# Minibinder mutations against a TusA family sulfurtransferase

The target is a sulfurtransferase TusA family protein from Actinomycetes.

Target sequence: MSASVEELKALESPVVVDARGVSCPGPILAAKKQISGVPVGNVMQVLATDSGTLKDIPAWCKKMGHEYLGSFEEAGSINLFLRKAK

Starting binder sequence: SNHSKKKKKLQKIIKKRMKRIIKLLQKLLKKLRSGKIKEAKKIFKELKKLFKELRKKIAQLNDDEAEEFYDDLEIIEFIMEYNIKPGKAAQ

Folding the sequences together gives this model.
């Protein structure tokens, strides 16, 4: 069940990955590179502009066993949130 | 040492081929988005050959560094297959 925008904005201390202006597969590769340093249970926030991320990031989370929390678009940026599960 | 230098040279070759694969994937996705399916399928076949060749190169590393390269290539291949056949991959 996806979190609301308010719930996503309330998440504390996400690890932020700025992949705005980067085309696929760049956003996922950037997230993968940084996720190895994220403690289990912690949240990652990906900033993107490539709309392909809206389908690719949740699919990647499912493949890797990470929890996709949801996304929102604000000020021309896509904000995608996931929680490291393992 | 000689095998340490050979290992670093191999890593550089793998990284360079990975960048080439990424550029080809981006061309494939652009062709798919513009409705040029025949051209996209041609790039898909080329990418499958490059994945196979690069995996053989990565296998020569035989260590932890190989694992990172395998993971990156697996993600790239996943994205390629997901976008060309979304009905089978997505649901």
């Amino acid at each position: 069940m996806s979190a609301s925008v308010e719930e996503l904005k309330a998440l504390e201390s996400p690890v932020v990955v700025d992949a705005r202006g980067v085309s696929c597969p760049g956003p996922i590769l950037a997230a993968k590179k940084q996720i190895s340093g994220v403690p289990v249970g912690n949240v990652m926030q990906v900033l993107a502009t490539d709309s392909g991320t809206l389908k690719d990031i949740p699919a990647w989370c499912k493949k890797m066993g990470h929890e996709y929390l949801g996304s929102f678009e604000e000020a021309g940026s896509i904000n995608l949130f996931l929680r490291k599960a393992k | 040492s000689n095998h340490s230098k050979k290992k670093k040279k191999l890593q550089k070759i793998i990284k360079k081929r990975m960048k080439r694969i990424i550029k080809l994937l981006q061309k494939l996705l652009k062709k798919l988005r513009s409705g040029k399916i025949k051209e996209a399928k041609k790039i898909f076949k080329e990418l499958k050959k490059l994945f196979k060749e690069l995996r053989k190169k990565i296998a020569q590393l035989n260590d932890d560094e190989a694992e990172e390269f395998y993971d990156d290539l697996e993600i790239i291949e996943f994205i390629m297959e997901y976008n060309i056949k979304p009905g089978k991959a997505a649901q």

All structures and effects described here are computed predictions, and none has been confirmed by experiment.

## Mutant 1: E68->Q

The starting design is the first baseline. Its E68, on helix 3, forms a salt bridge with target K32. Note on E68->Q: predicted affinity stays about the same.

The uncharged Q68 only grazes K32, and binder E74 stops packing against target K63. The salt bridge from position 68 appears dispensable, perhaps because binder D72 also pairs with K32. The baseline keeps E68.

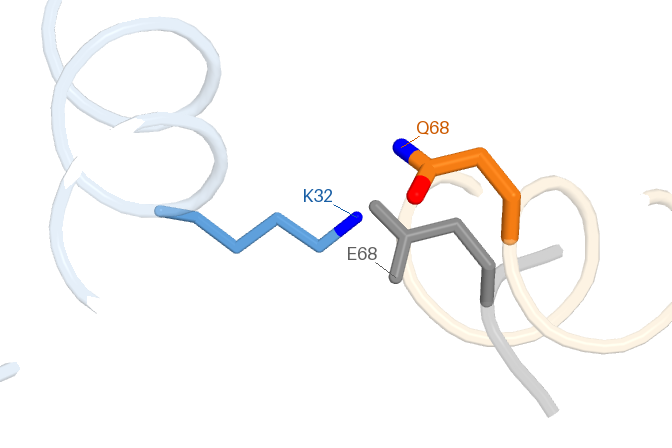
E68->Q beside target K32, with the old side chain in gray, the new one in orange and target residues in blue. Throughout, dashed lines are the polar contacts of just the one model drawn; the text follows the consensus of the predictions, so the two can differ.

## Mutant 2: R33->I

Binder R33, on helix 1, has no lasting contact with the target. Our calculations indicate that R33->I is neutral toward complex formation.

The isoleucine does not engage the target either, which probably explains why trading a charge for a hydrophobic group matters so little here. R33 stays.

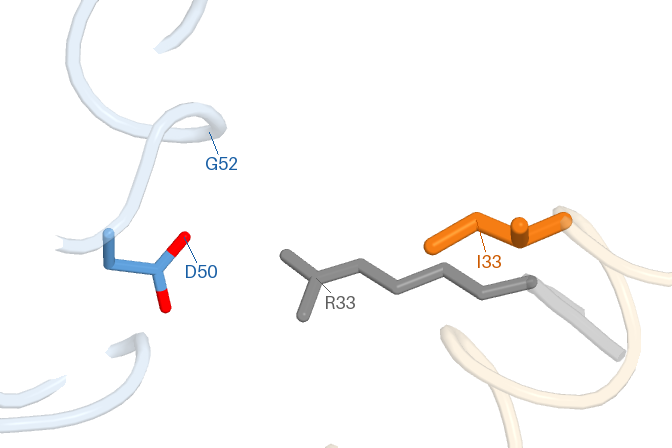
R33->I with target D50 and G52.

## Mutant 3: N83->R

Binder N83, on helix 3, hydrogen bonds to target D56. Predicted binding strength for the N83->R mutant is higher than for the baseline.

R83 forms a salt bridge with D56 and a hydrogen bond to the backbone of target G52. A long, positively charged side chain likely complements the aspartate better than a short, neutral amide does. This mutant becomes the baseline.

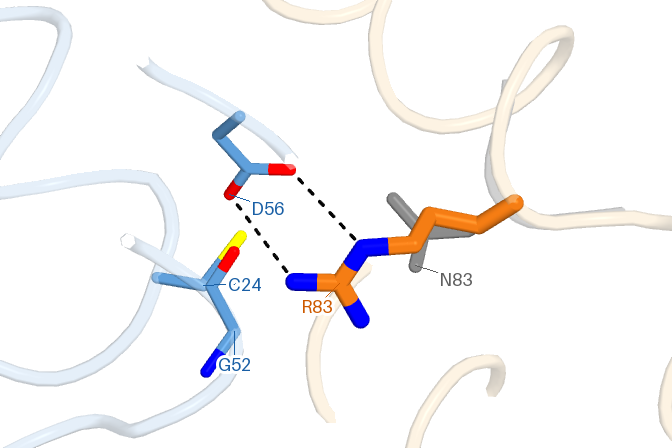
N83->R with target C24, G52 and D56.

## Mutant 4: L25->A, I75->M, Y82->Q

On helix 1, binder L25 rests against target P25. On helix 3, I75 contacts target I28, L29 and K32, while Y82 lies against target K55 and A59. Note on this triple mutation: it weakens predicted affinity.

A25 still touches P25, and M75 adds target W60 to the isoleucine's partners. Q82 gives up the ring's packing for a backbone hydrogen bond with K55. Binder I76 gains target L29, but binder I22 loses P25, and binder Q26 and I79 both lose target C24. A looser hold on the C24–P25 loop and the missing ring are both plausible causes, though the mutations cannot be judged separately. None is kept.

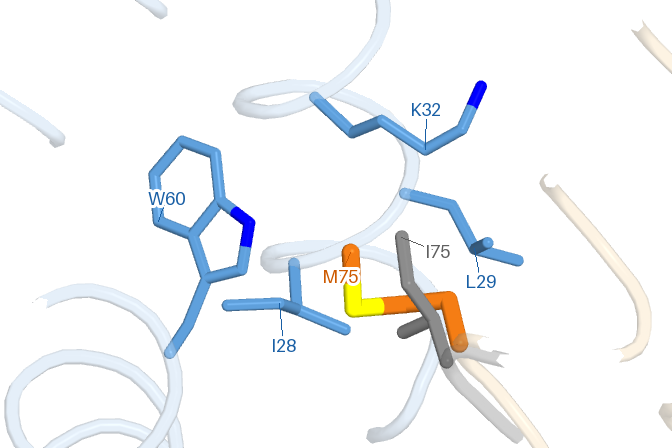
I75->M with target I28, L29, K32 and W60.

## Mutant 5: I79->L

Binder I79, on helix 3, sits against target C24, P25, I28 and D56. Our calculations indicate that I79->L makes little difference to complex formation.

L79 loses C24 but retains the other partners. The two side chains are equal in size and similarly hydrophobic, so either seems to fill this space adequately. The baseline is unchanged.

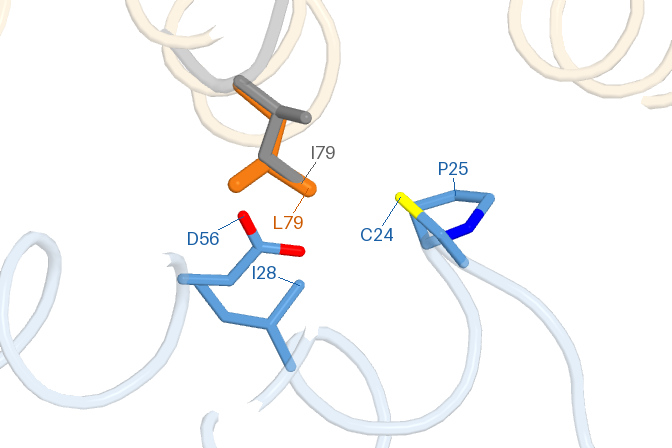
I79->L with target C24, P25, I28 and D56.

## Mutant 6: D71->E, I79->L, Y82->F

These binder positions all lie on helix 3. D71 brushes target K32, I79 contacts target C24, P25, I28 and D56, and Y82 covers target K55 and A59. Binding of the triple mutant is predicted to be stronger than that of the baseline.

E71 remains at the fringe of K32, L79 again loses C24, and F82 keeps the tyrosine's partners. The contacts offer no clear explanation for the gain. I79->L is neutral alone, which points toward the other mutations or the combination. A ring without a hydroxyl might suit the methyl group of A59 and the hydrocarbon stem of K55, but that change is not isolated. All three mutations enter the baseline.

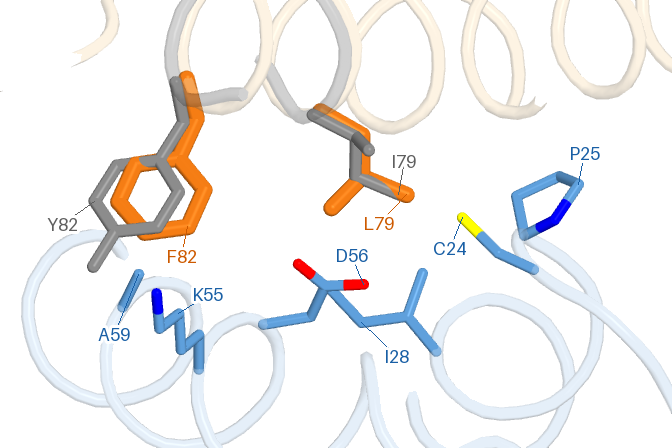
I79->L and Y82->F with target C24, P25, I28, K55, D56 and A59.

## Mutant 7: E71->D, F82->A

Binder E71 is in slight contact with target K32, and the F82 ring lies over target K55 and A59. Note on E71->D with F82->A: modelled affinity falls.

D71 settles against K32, whereas A82 no longer holds any contact with the target. A methyl group cannot cover the same surface as a phenyl ring, so lost packing at 82 is the likelier cause, although the reversal at 71 may contribute. The baseline retains E71 and F82.

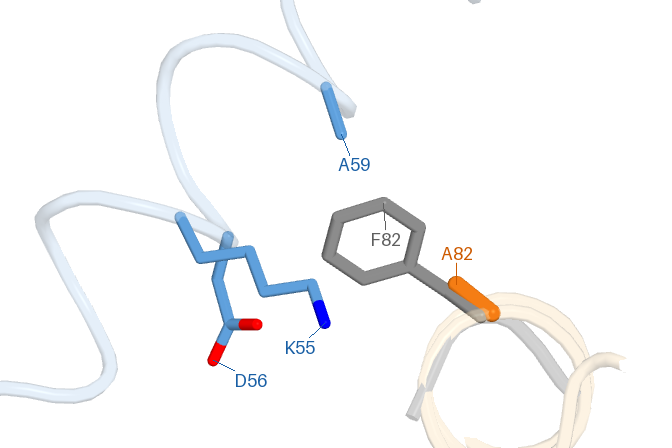
F82->A with target K55, D56 and A59.

## Mutant 8: F82->E, R83->N

Binder F82 contacts target K55 and A59, and its neighbor R83 forms a salt bridge with target D56. Our calculations indicate that F82->E with R83->N disfavors complex formation.

E82 makes only a backbone hydrogen bond with K55, with no salt bridge despite the opposite charges. N83 returns to a hydrogen bond with D56. Undoing the gain of mutant 3 probably accounts for some of the drop, and losing the ring may add to it. Neither mutation is carried forward.

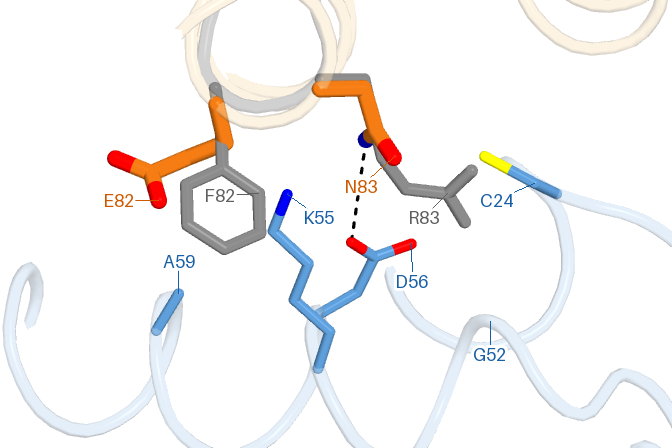
F82->E and R83->N with target C24, G52, K55, D56 and A59.

## Mutant 9: E71->Q

Binder E71 reaches just to the edge of target K32. Predicted binding strength for the E71->Q mutant is level with the baseline.

Q71 lies more fully against K32 but carries no charge. This suggests that a negative charge at 71 is not essential, much as at 68. E71 remains.

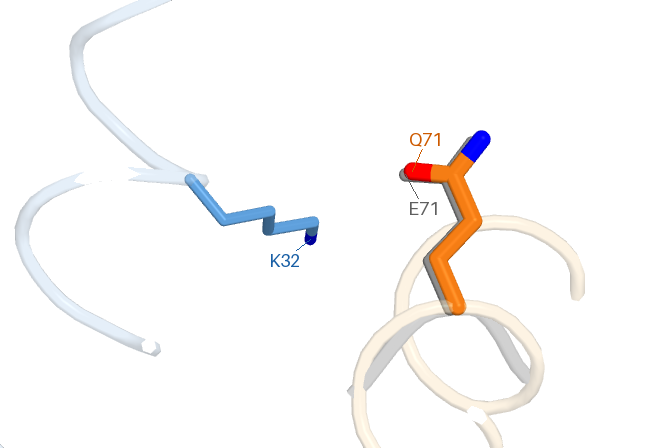
E71->Q with target K32.

## Mutant 10: E68->D

In the current baseline, binder E68 makes only glancing contact with target K32. Note on E68->D: expected affinity is essentially unchanged.

The shorter D68 forms a salt bridge with K32. Gaining this bridge matters as little as losing it does in mutant 1, possibly because pairing the charges barely repays the cost of taking them away from water. The mutation is not adopted.

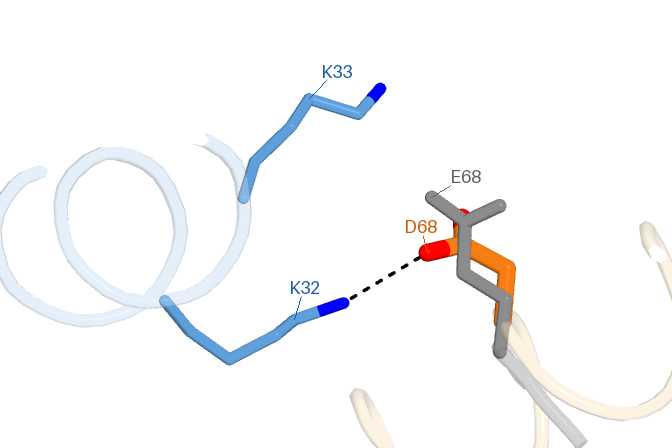
E68->D with target K32 and K33.

## Mutant 11: R83->K

Binder R83 pairs with the carboxylate of target D56. Our calculations indicate that R83->K neither favors nor disfavors complex formation.

K83 preserves the salt bridge. Since lysine matches arginine and asparagine falls short of it, the useful feature appears to be a positive charge on a long side chain, with no special need for the guanidinium group. The baseline keeps R83.

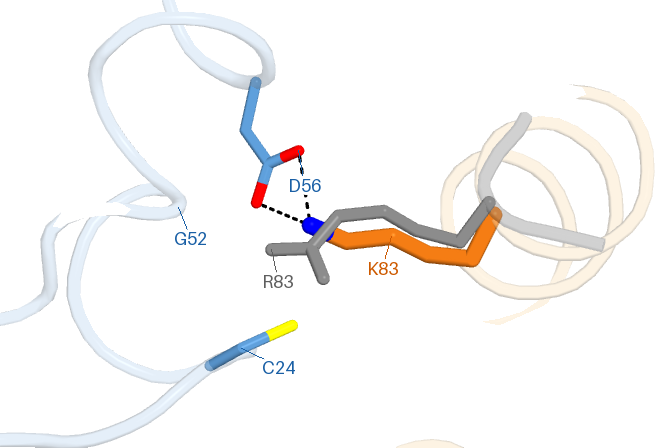
R83->K with target C24, G52 and D56.

## Mutant 12: P86->L

Binder P86, toward the end of helix 3, makes no consistent contact with the target. Modelled binding strength for the P86->L mutant exceeds that of the baseline.

L86 lightly touches target K55, a small addition that may not explain the whole gain. Leucine also supplies the backbone NH that proline lacks, so it may steady the helix next to binder F82 and R83. L86 joins the baseline.

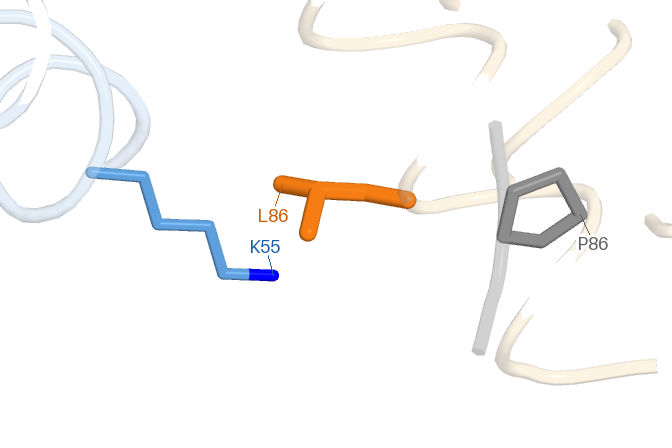
P86->L with target K55.

## Mutant 13: L54->Q

Binder L54 belongs to helix 2 and lies away from the target. Note on L54->Q: it leaves predicted affinity about where it is.

Q54 is likewise out of contact, so the interface probably has little reason to respond. This does not show whether the binder's own fold is equally stable with a polar residue here. L54 is retained.

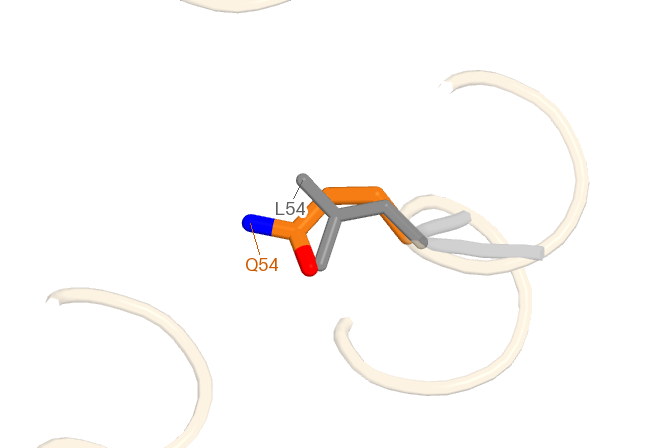
L54->Q, with no target residue near enough to be drawn.

## Mutant 14: I22->E

Binder I22, on helix 1, leans against the ring of target P25. Our calculations indicate that I22->E makes complex formation less favorable.

E22 loses hold of the target. The proline ring offers a nonpolar surface with nothing to pair with a carboxylate, so the loss of hydrophobic contact is the likely reason. The baseline keeps I22.

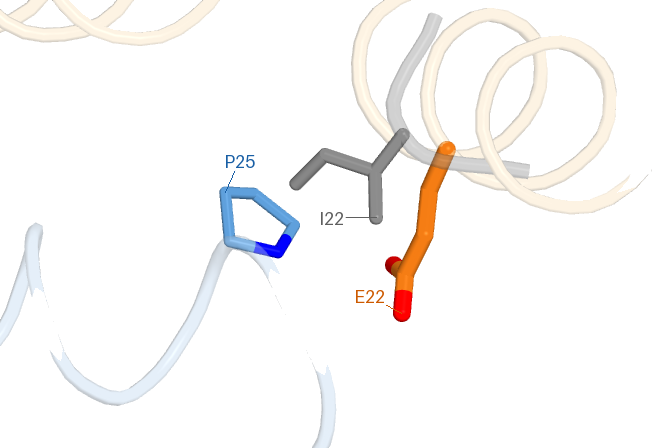
I22->E with target P25.

## Mutant 15: E68->D

This mutation returns on the baseline that now carries L86, where binder E68 skims target K32 and K33. Predicted binding strength for the E68->D mutant is close to that of the baseline.

This time D68 only grazes K32, without a salt bridge. The similar outcome with or without a bridge suggests that position 68 is peripheral. E68 stays.

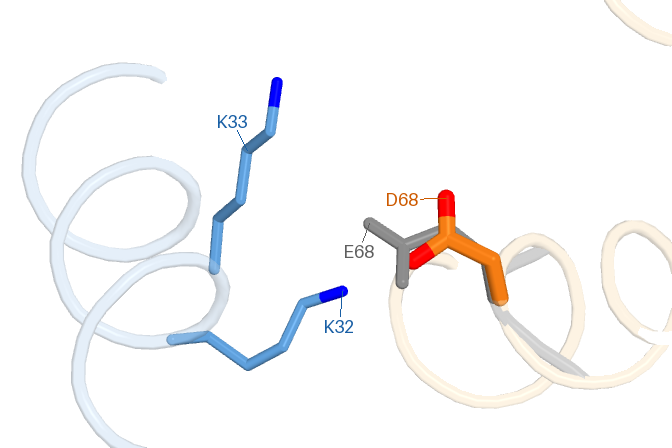
E68->D with target K32 and K33.

## Mutant 16: D72->E, F78->L, L86->E

Along binder helix 3, D72 touches target L29 and forms a salt bridge with target K32. F78 nestles against target A59, W60 and K63, and L86 brushes target K55. Note on this triple mutation: it sharply weakens predicted affinity.

E72 keeps L29 but loses the bridge, and L78 keeps W60 and K63 but loses A59. E86 gains both packing and a salt bridge with K55, which evidently do not compensate. The short aspartate may place its charge better, and the phenyl ring may fill its site better, but no single mutation can be blamed. The baseline stands.

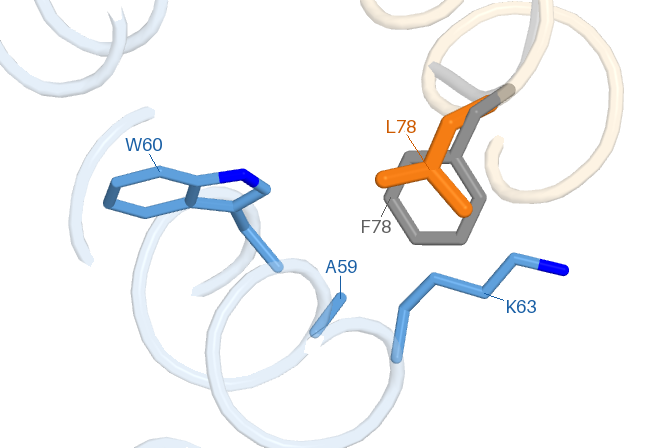
F78->L with target A59, W60 and K63.

## Mutant 17: L25->Y, K88->E

Binder L25 contacts target P25, while K88, near the end of helix 3, has no regular partner on the target. Our calculations indicate that L25->Y with K88->E favors complex formation.

Y25 spans target C24 and P25, and E88 stays out of contact. The surrounding packing shifts as binder I76 gains target L29, while binder L29 loses target C24, I75 loses target I28, and F78 loses target W60. Aromatic rings often stack well on proline, making Y25 a plausible source of the gain, though an indirect effect of the charge reversal at 88 cannot be excluded. Both mutations pass into the baseline.

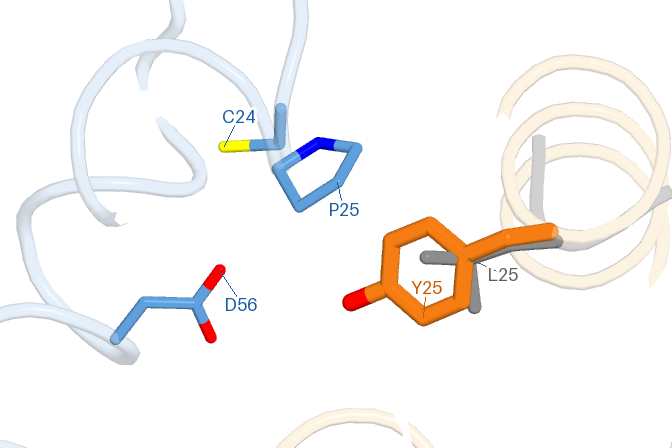
L25->Y with target C24, P25 and D56.

## Mutant 18: G87->A

Binder G87, late in helix 3, does not engage the target. Computed binding strength for the G87->A mutant is on a par with the baseline.

A87 makes no lasting contact either. Alanine usually stabilizes a helix more than glycine does, but any such benefit does not show at this interface. G87 is kept.

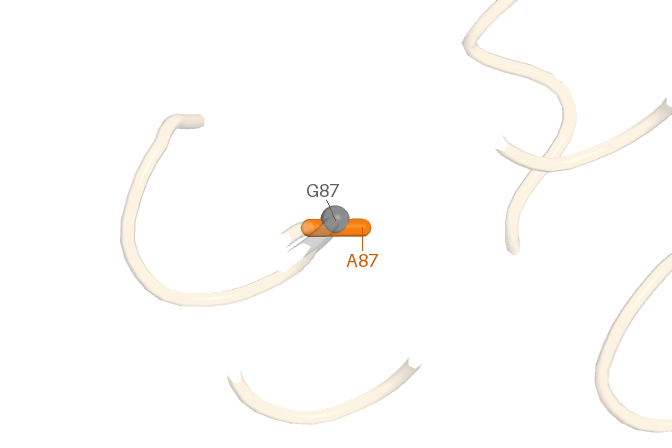
G87->A, with no target residue within drawing range.

## Mutant 19: Y25->Q, F78->E

Binder Y25 covers target C24 and P25, and F78 rests on target A59 and K63. Note on Y25->Q with F78->E: predicted affinity drops steeply.

Q25 hydrogen bonds to the backbone of C24, and E78 forms a salt bridge with K63. Binder Q26 gains a hydrogen bond to target S23, binder L29 regains target C24, and I75 regains target I28, while I76 loses target L29. The new polar bonds apparently cannot replace the surface that the aromatic rings bury, although each ring's share is unknown. Neither mutation is kept.

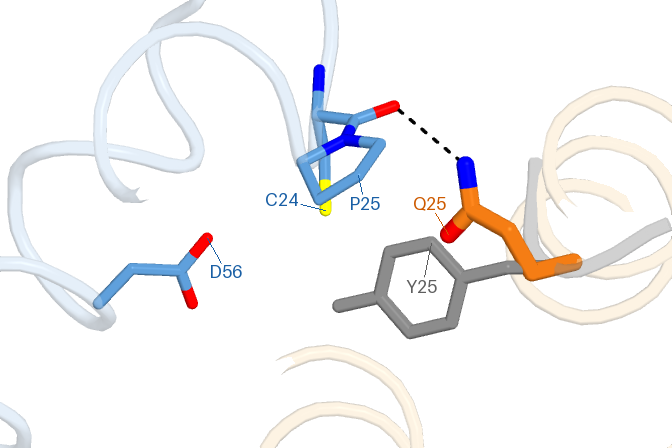
Y25->Q with target C24, P25 and D56.

## The final design and what the target asks of a binder

The best design overall is mutant 17, which carries L25->Y, D71->E, I79->L, Y82->F, N83->R, P86->L and K88->E. Its interface is modelled with confidence, and it is predicted to bind far better than the starting design.

Final binder sequence: SNHSKKKKKLQKIIKKRMKRIIKLYQKLLKKLRSGKIKEAKKIFKELKKLFKELRKKIAQLNDDEAEEFYEDLEIIEFLMEFRIKLGEAAQ

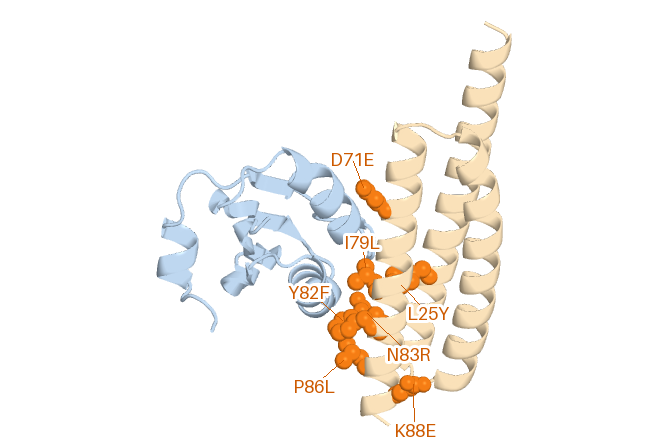
The final complex, with the target in pale blue, the binder in pale orange and side chains that differ from the start as orange spheres.

The predictions favor a binder that covers the target's C24–P25 loop with helix 1, using a hydrophobic residue at 22 and a bulky one, here tyrosine, at 25. Binder Q26 adds a hydrogen bond to the C24 backbone. On helix 3, aliphatic residues at 75, 76 and 79 meet the patch around target I28 and L29, with isoleucine or leucine serving at 79. The favored designs have phenylalanine at 78 and 82, flanking target A59 and lying against K63 and K55, and leucine in place of proline at 86.

The best-supported charge preference is arginine or lysine at binder 83, opposite target D56. Binder E71 and D72 pair with target K32, and E74 with target K63, although glutamine does as well at 71. Binder positions 33, 54, 68 and 87 tolerate the mutations tried.

The predictions argue against a negative charge at binder 22 and against trading the rings at 25, 78 or 82 for smaller or polar side chains, though the evidence on the rings comes from combined mutations. Even beside the target's lysines, the models favor preserving hydrophobic coverage over exchanging it for a salt bridge.